The starting design is a 92-residue helical minibinder that lays its first helix and its fourth helix against one face of the target, a HIT domain-containing protein from Clostridiaceae (the chain used here may be one domain of it). HIT proteins take their name from a histidine triad motif. All structures and binding effects described here are computed, not measured, so none of them should be read as an experimental finding.

Target sequence: MSDCIFCNIVSGAFASATLYENDEFKVILDRFPANEGHVLILLKQHVPNIFELDPEVGGRLFTLAVQIAQVMKKTLGLEYMNVMQNNGSVAGQTVDHFHMHLIPRYENDGIQIAYKPIDLTDAQIETMRQKISSGIK

Starting design, binder sequence: SLVDKLMKKLPGVSPKVAKKLKKMLKKLMKLMKKAEKNPTPKNLRKVIRQMKKILKYVMKNEDSFKMPAISQDYKLALAYMKDFYEKELKKQ

The binder meets the target's N-terminal residues, the stretch from Ala13 to Ala15, the loop from Asp30 to Phe32, and the segment from Ser89 to Val95. From the binder's N-terminal end, the backbone of Ser1 hydrogen-bonds to target Asp3, Leu2 rests on target Asp3, Ile5 and Phe14, and Lys5 reaches the backbone of Asp3. From helix 4, Tyr80 covers target Ile5, Ile9, Phe14 and Arg31, while binder Asp83 forms a salt bridge with target Arg31. Binder Leu76 and Lys75 lie on target Phe32. This design is the reference until a variant is predicted to improve on it.

The opening variant carries two swaps: aspartate in place of Ser1 and methionine in place of Phe84. In the reference, the backbone of Ser1 hydrogen-bonds to target Asp3, and Phe84, on helix 4, touches target Met1 and Phe14. The pair is predicted to destabilize the complex, so the reference stands. The model does not settle on a placement for either new residue. A negative charge brought near target Asp3 is one plausible cost, but the two swaps are not separated here.

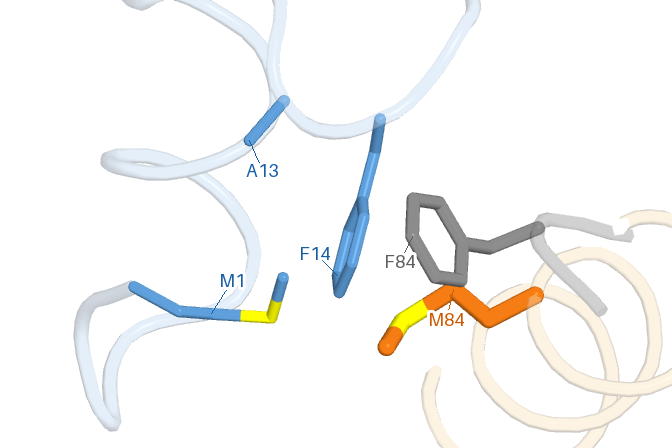
Methionine (orange) in place of Phe84 (gray), with target Met1, Ala13 and Phe14 in blue. These views use one predicted model apiece and draw its polar contacts as dashes; only those that persist from model to model count as bonds in the text.

Next comes valine in place of Tyr80. This helix 4 tyrosine lies against target Ile5, Ile9, Phe14 and Arg31. The swap is predicted to be harmful, and the reference is kept. The position of Val80 is too uncertain to assign contacts. Valine is much smaller than tyrosine, so it probably covers less of this largely hydrophobic patch.

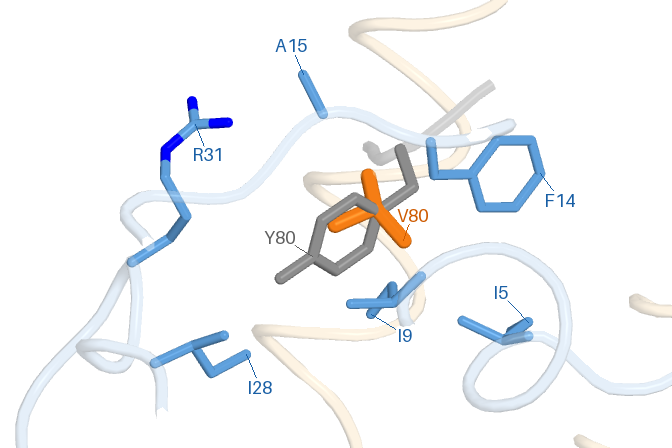
Valine in place of Tyr80, shown with target Ile5, Ile9, Phe14, Ala15, Ile28 and Arg31.

At the start of helix 1, serine takes the place of Leu2, whose side chain sits on target Asp3, Ile5 and Phe14. The variant is predicted to destabilize the complex and is not carried forward. No reliable contacts can be given for Ser2. The likely reason is that a small polar side chain offers little to target Ile5 and Phe14.

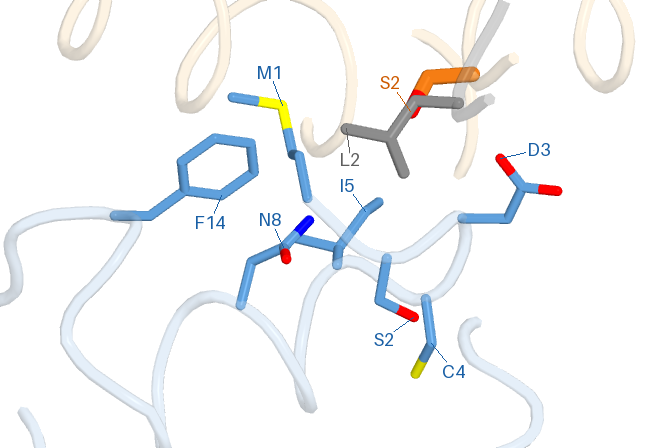
Serine in place of Leu2, near target Met1 to Ile5, Asn8 and Phe14.

Two lysines are now reversed in charge together: glutamate in place of Lys5 and glutamate in place of Lys75. Lys5, on helix 1, touches target Asp3 and hydrogen-bonds to its backbone; Lys75, on helix 4, lies on target Phe32. The double swap is predicted to be harmless, with no real change, so the reference stays as it is. Glu5 now sits close to the like charge of target Asp3, while Glu75 still touches Phe32. Binder Leu76 also gains contact with target Ile5 and Phe6, which may offset the poorer charge match.

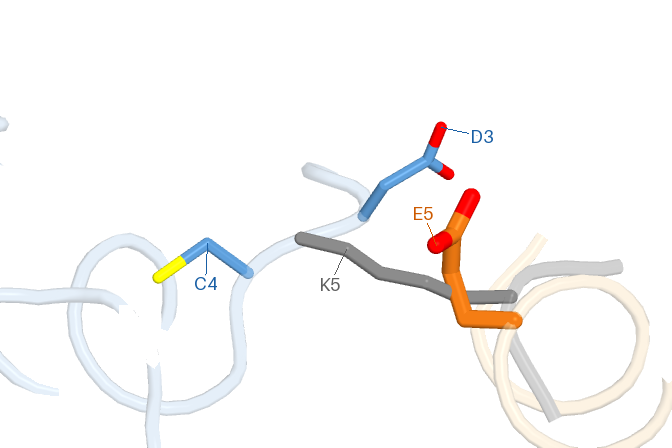
Glutamate in place of Lys5, with target Asp3 and Cys4.

The N-terminal end changes again, with asparagine in place of Ser1 and threonine in place of Leu2. The first swap is at the residue whose backbone bonds to target Asp3; the second replaces the side chain resting on Asp3, Ile5 and Phe14. Together they are predicted to be harmful, and neither is kept. The model leaves both new residues without a dependable position. Threonine is smaller and more polar than leucine, which may weaken the hydrophobic contact, though Asn1 could also contribute.

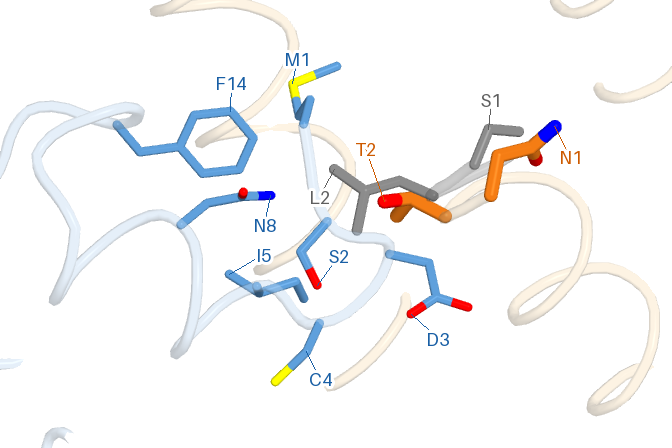
Asparagine in place of Ser1 and threonine in place of Leu2, beside target Met1 to Ile5, Asn8 and Phe14.

Phenylalanine in place of Tyr80 is a subtle swap: the aromatic ring remains and only the hydroxyl group goes. The tyrosine touches target Ile5, Ile9, Phe14 and Arg31. This variant is predicted to destabilize the complex, and the reference holds. Phe80 has no trustworthy placement in the model. Since the reference shows no hydrogen bond from Tyr80 to the target, the contacts do not explain the loss.

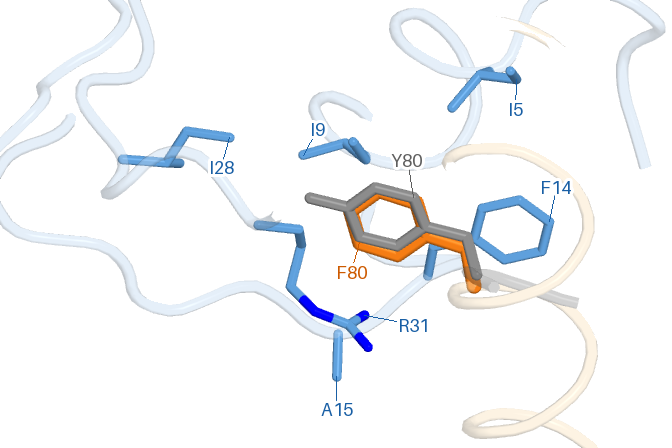
Phenylalanine in place of Tyr80, with target Ile5, Ile9, Phe14, Ala15, Ile28 and Arg31.

The same position then receives lysine in place of Tyr80, exchanging an aromatic side chain on target Ile5, Ile9, Phe14 and Arg31 for a long, charged one. The swap is predicted to be harmful and is dropped. Where Lys80 would sit remains unclear. A positive charge is probably a poor match for hydrophobic neighbors and for target Arg31, which carries the same charge.

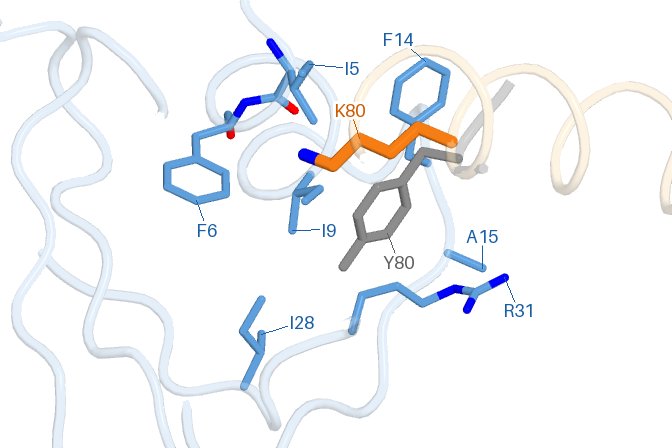
Lysine in place of Tyr80, laid onto the earlier design's pose, with target Ile5, Phe6, Ile9, Phe14, Ala15, Ile28 and Arg31.

Now glycine stands in place of Phe84, removing the whole side chain that touches target Met1 and Phe14. Predicted affinity stays about the same: the swap is modelled as harmless, but it brings no gain and is not adopted. Gly84 keeps no lasting contact with the target. The inference is that the Phe84 side chain adds little to predicted binding in this reference.

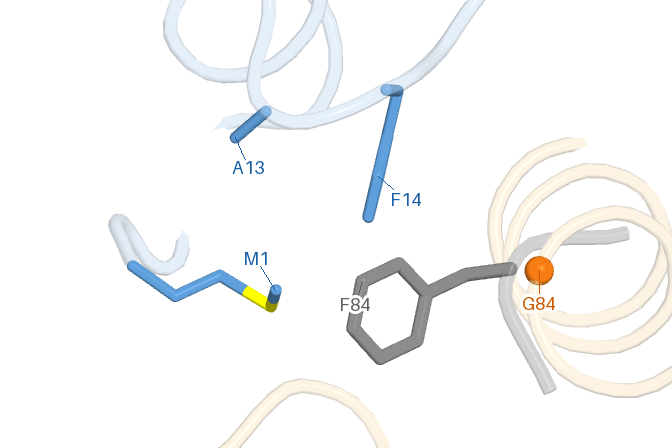
Glycine in place of Phe84, with target Met1, Ala13 and Phe14.

Two helix 4 swaps follow: lysine in place of Gln72 and glutamate in place of Asp83. Gln72 touches target Thr94, and Asp83 forms a salt bridge with target Arg31. The pair is predicted to stabilize the complex by a large margin, so both swaps are carried forward and this variant becomes the reference. Lys72 forms a salt bridge with target Asp30, hydrogen-bonds to the backbone of Phe32, and touches Phe32 and Thr94. Glu83 keeps the salt bridge with Arg31. Elsewhere, Lys5 gains a salt bridge with target Asp3, the Ser1 backbone bond is lost, and binder Lys82 no longer crowds Arg31. The opposite charges of Lys72 and Asp30 are a likely source of the gain, though the swaps are not tested apart.

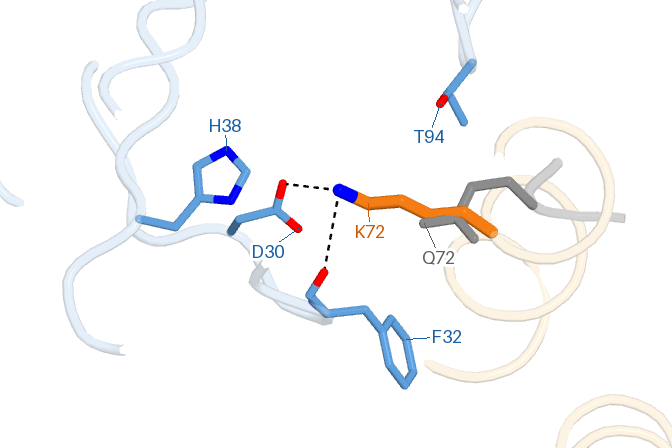
Lysine in place of Gln72, with target Asp30, Phe32, His38 and Thr94.

On the new reference, proline replaces Ala79 and isoleucine replaces Phe84. Ala79, within helix 4, touches target Arg31 and Phe32; Phe84 touches Met1 and Phe14. The double swap is predicted to be strongly destabilizing, and the reference is unchanged. Neither new side chain can be placed with assurance. Proline tends to disrupt a helix, which makes it the likelier culprit, but the pair does not prove it.

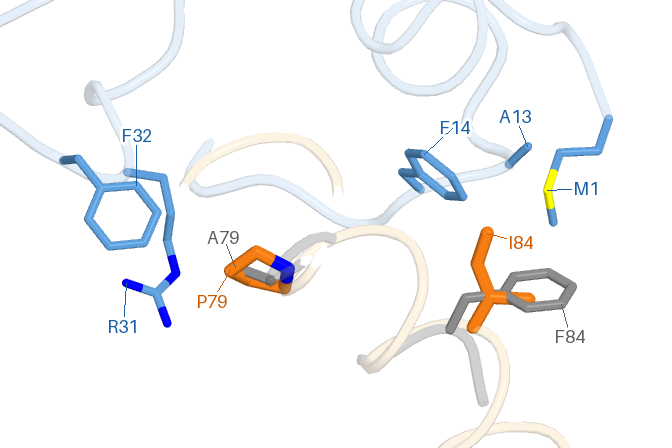
Proline in place of Ala79 and isoleucine in place of Phe84, laid onto the earlier design's pose, with target Met1, Ala13, Phe14, Arg31 and Phe32.

The next variant puts threonine in place of both Leu2 and Ala69. In this reference Leu2 touches target Asp3, Cys4, Ile5 and Phe14, while Ala69, on helix 4, touches Gly92. The combination is predicted to be harmful, so it goes no further. Thr2 hydrogen-bonds to the backbone of Asp3, and Thr69 touches Gly92 and Thr94. The new polar bond probably does not repay the hydrophobic contact lost with Leu2, although Thr69 may share the blame.

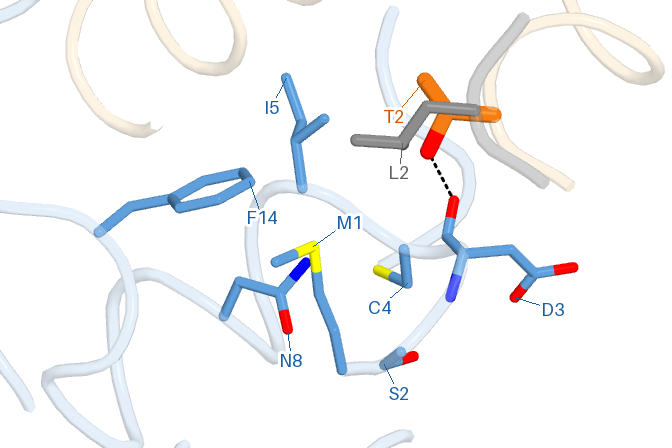
Threonine in place of Leu2, with target Met1 to Ile5, Asn8 and Phe14.

Lysine in place of Leu2 is paired with threonine in place of Leu76. Leu2 sits on target Asp3, Cys4, Ile5 and Phe14; Leu76, on helix 4, sits on Phe32. The variant is predicted to destabilize the complex severely, and the reference remains. The model gives no firm contacts for either replacement. Both swaps trade a hydrophobic side chain for a more polar one, a probable cost at either site, but their shares are unknown.

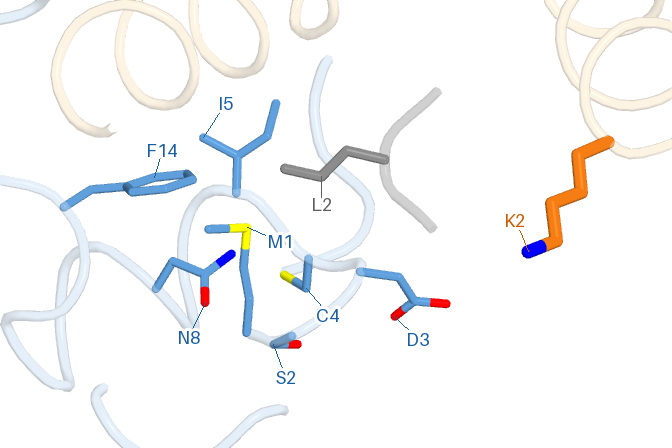
Lysine in place of Leu2, laid onto the earlier design's pose, with target Met1 to Ile5, Asn8 and Phe14.

Serine in place of Ala69 now joins tyrosine in place of Leu76. The alanine touches target Gly92 and the leucine touches Phe32. This pair is predicted to be very harmful and is rejected. Ser69 makes only glancing contact with Ser89, Gly92, Gln93 and Thr94. Tyr76 hydrogen-bonds to Asp30 and still touches Phe32. The Ser1 backbone bond to Asp3 returns and Leu2 meets Met1, but Lys5 loses its salt bridge with Asp3 and Lys72 loses contact with Phe32. The larger tyrosine may disturb its surroundings, yet these contacts only partly explain so large a drop.

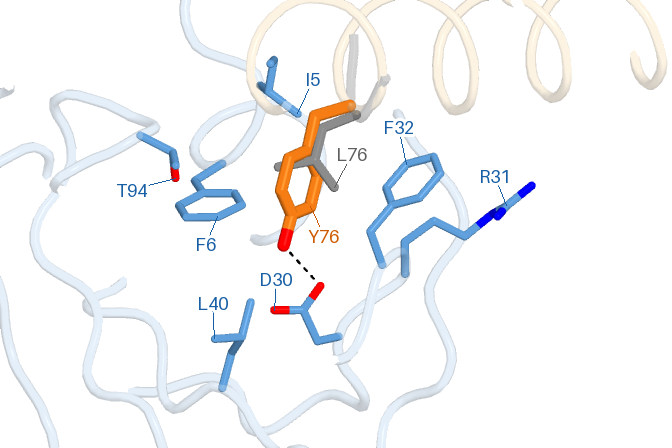
Tyrosine in place of Leu76, with target Ile5, Phe6, Asp30, Arg31, Phe32, Leu40 and Thr94.

Asparagine in place of Lys9 tests a residue on helix 1 that makes only slight contact with target Thr94. The swap is predicted to destabilize the complex, and Lys9 stays. Asn9 has no lasting contact, and Lys5 loses its salt bridge with target Asp3. These small changes do not firmly account for the result.

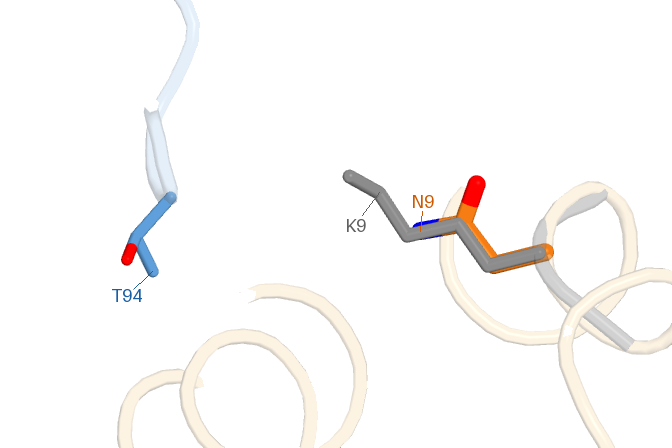
Asparagine in place of Lys9, with target Thr94.

Serine in place of Ala69 is now tried alone, at the helix 4 position touching target Gly92. It is predicted to be harmless, with affinity essentially unchanged, and the reference keeps its alanine. Ser69 still touches Gly92, as might be expected of a side chain only slightly larger. By inference, the heavy loss seen when this swap accompanied Tyr76 comes mainly from the tyrosine or from the combination.

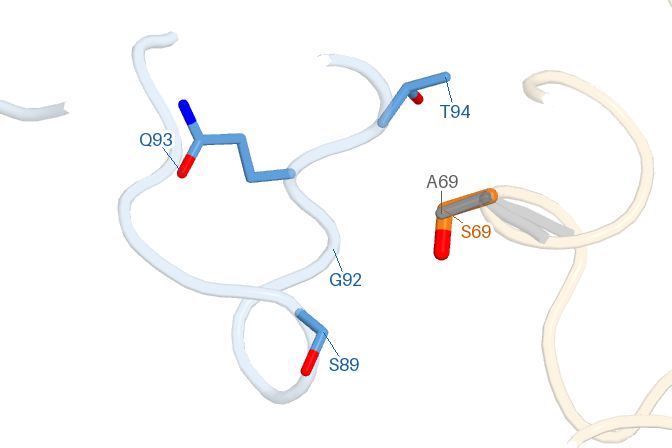
Serine in place of Ala69, with target Ser89, Gly92, Gln93 and Thr94.

Glutamine in place of Lys5 comes with leucine in place of Tyr80. Lys5 pairs with target Asp3 through a salt bridge and a hydrogen bond to its backbone; Tyr80 touches Ile5, Ile9, Phe14 and Arg31. The double swap is predicted to be neutral, and the reference is retained. Gln5 still touches Asp3, and Leu80 keeps Ile5, Ile9 and Phe14 but not Arg31. Leu2 gains Met1, Lys9 bonds to the backbone of Thr94, and binder Asp73 hydrogen-bonds to Thr94. In exchange, Ala69 loses Gly92, Lys72 loses Thr94 and Ala77 loses Ile5. Leucine's hydrophobic character, together with the new polar contacts, may balance the losses.

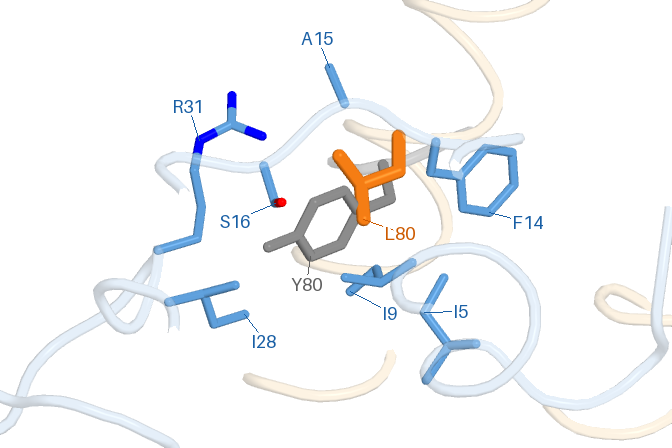
Leucine in place of Tyr80, with target Ile5, Ile9, Phe14, Ala15, Ser16, Ile28 and Arg31.

Here leucine replaces Met67 and tryptophan replaces Glu83. Met67, in the loop before helix 4, touches target Ser89 and Val90; Glu83 holds the salt bridge with Arg31. The variant is predicted to be strongly destabilizing, and both swaps are discarded. Leu67 keeps only Ser89, and Trp83 touches Ala15 instead of pairing with Arg31. Losing the negative charge opposite Arg31 is a likely contributor, though the leucine is not cleared.

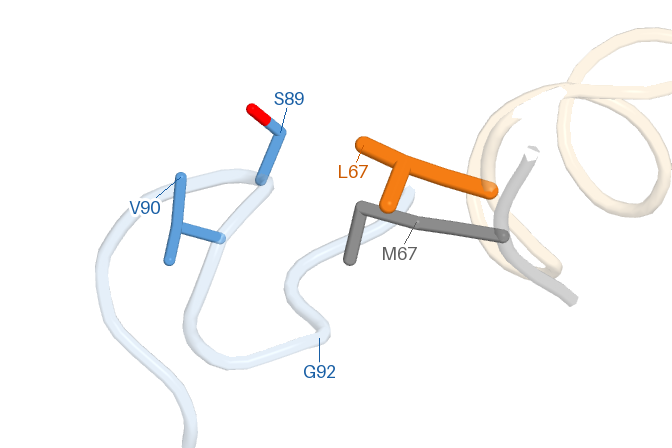
Leucine in place of Met67, with target Ser89, Val90 and Gly92.

Tyrosine in place of Asp73 is a single swap on helix 4, where the aspartate touches target Thr94. It is predicted to stabilize the complex by a large margin, so it is carried forward and the variant becomes the reference. Tyr73 touches Ile5, Thr94 and Val95, and Leu76 adds contact with Arg31. A large aromatic side chain probably suits hydrophobic Ile5 and Val95 better than a small charged one.

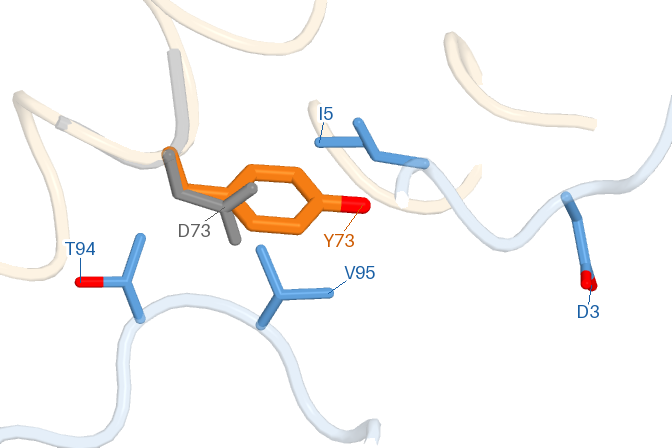
Tyrosine in place of Asp73, with target Asp3, Ile5, Thr94 and Val95.

That variant is the overall best, and it is predicted to bind far better than the starting design. It differs by three swaps: lysine at 72, tyrosine at 73 and glutamate at 83.

Final design, binder sequence: SLVDKLMKKLPGVSPKVAKKLKKMLKKLMKLMKKAEKNPTPKNLRKVIRQMKKILKYVMKNEDSFKMPAISKYYKLALAYMKEFYEKELKKQ

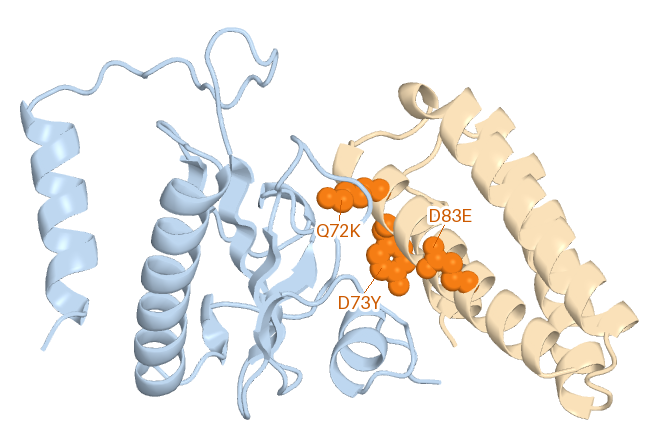
The whole final complex, with the target in pale blue, the binder in pale orange, and the side chains that differ from the start as orange spheres.

What do the predictions favor against this target? Helix 4 carries much of the interface. Position 73 favors a large aromatic side chain over target Ile5, Thr94 and Val95, the clearest lesson because that swap stands alone. Position 72 appears to want a positive charge for Asp30, and position 83 a negative charge for Arg31, though both inferences rest on paired swaps. Position 80 favors tyrosine: valine, phenylalanine and lysine are each predicted to be harmful, while leucine is tolerated alongside glutamine at 5. Position 76 seems to favor leucine against Phe32, again with paired evidence.

On helix 1, position 2 favors a hydrophobic side chain near Ile5 and Phe14; serine alone is predicted to hurt, and threonine and lysine fare poorly in combinations. Lys9 is worth keeping, for reasons the contacts leave open. Positions 5 and 69 look more forgiving, since charge reversal or glutamine at 5 is tolerated in pairs, and serine at 69 is tolerated alone. Position 84 accepts glycine in the starting design, so its aromatic ring seems dispensable there. Best avoided are small or polar side chains at position 2, positive charge at position 80, loss of the negative charge at position 83 and, probably, proline within helix 4.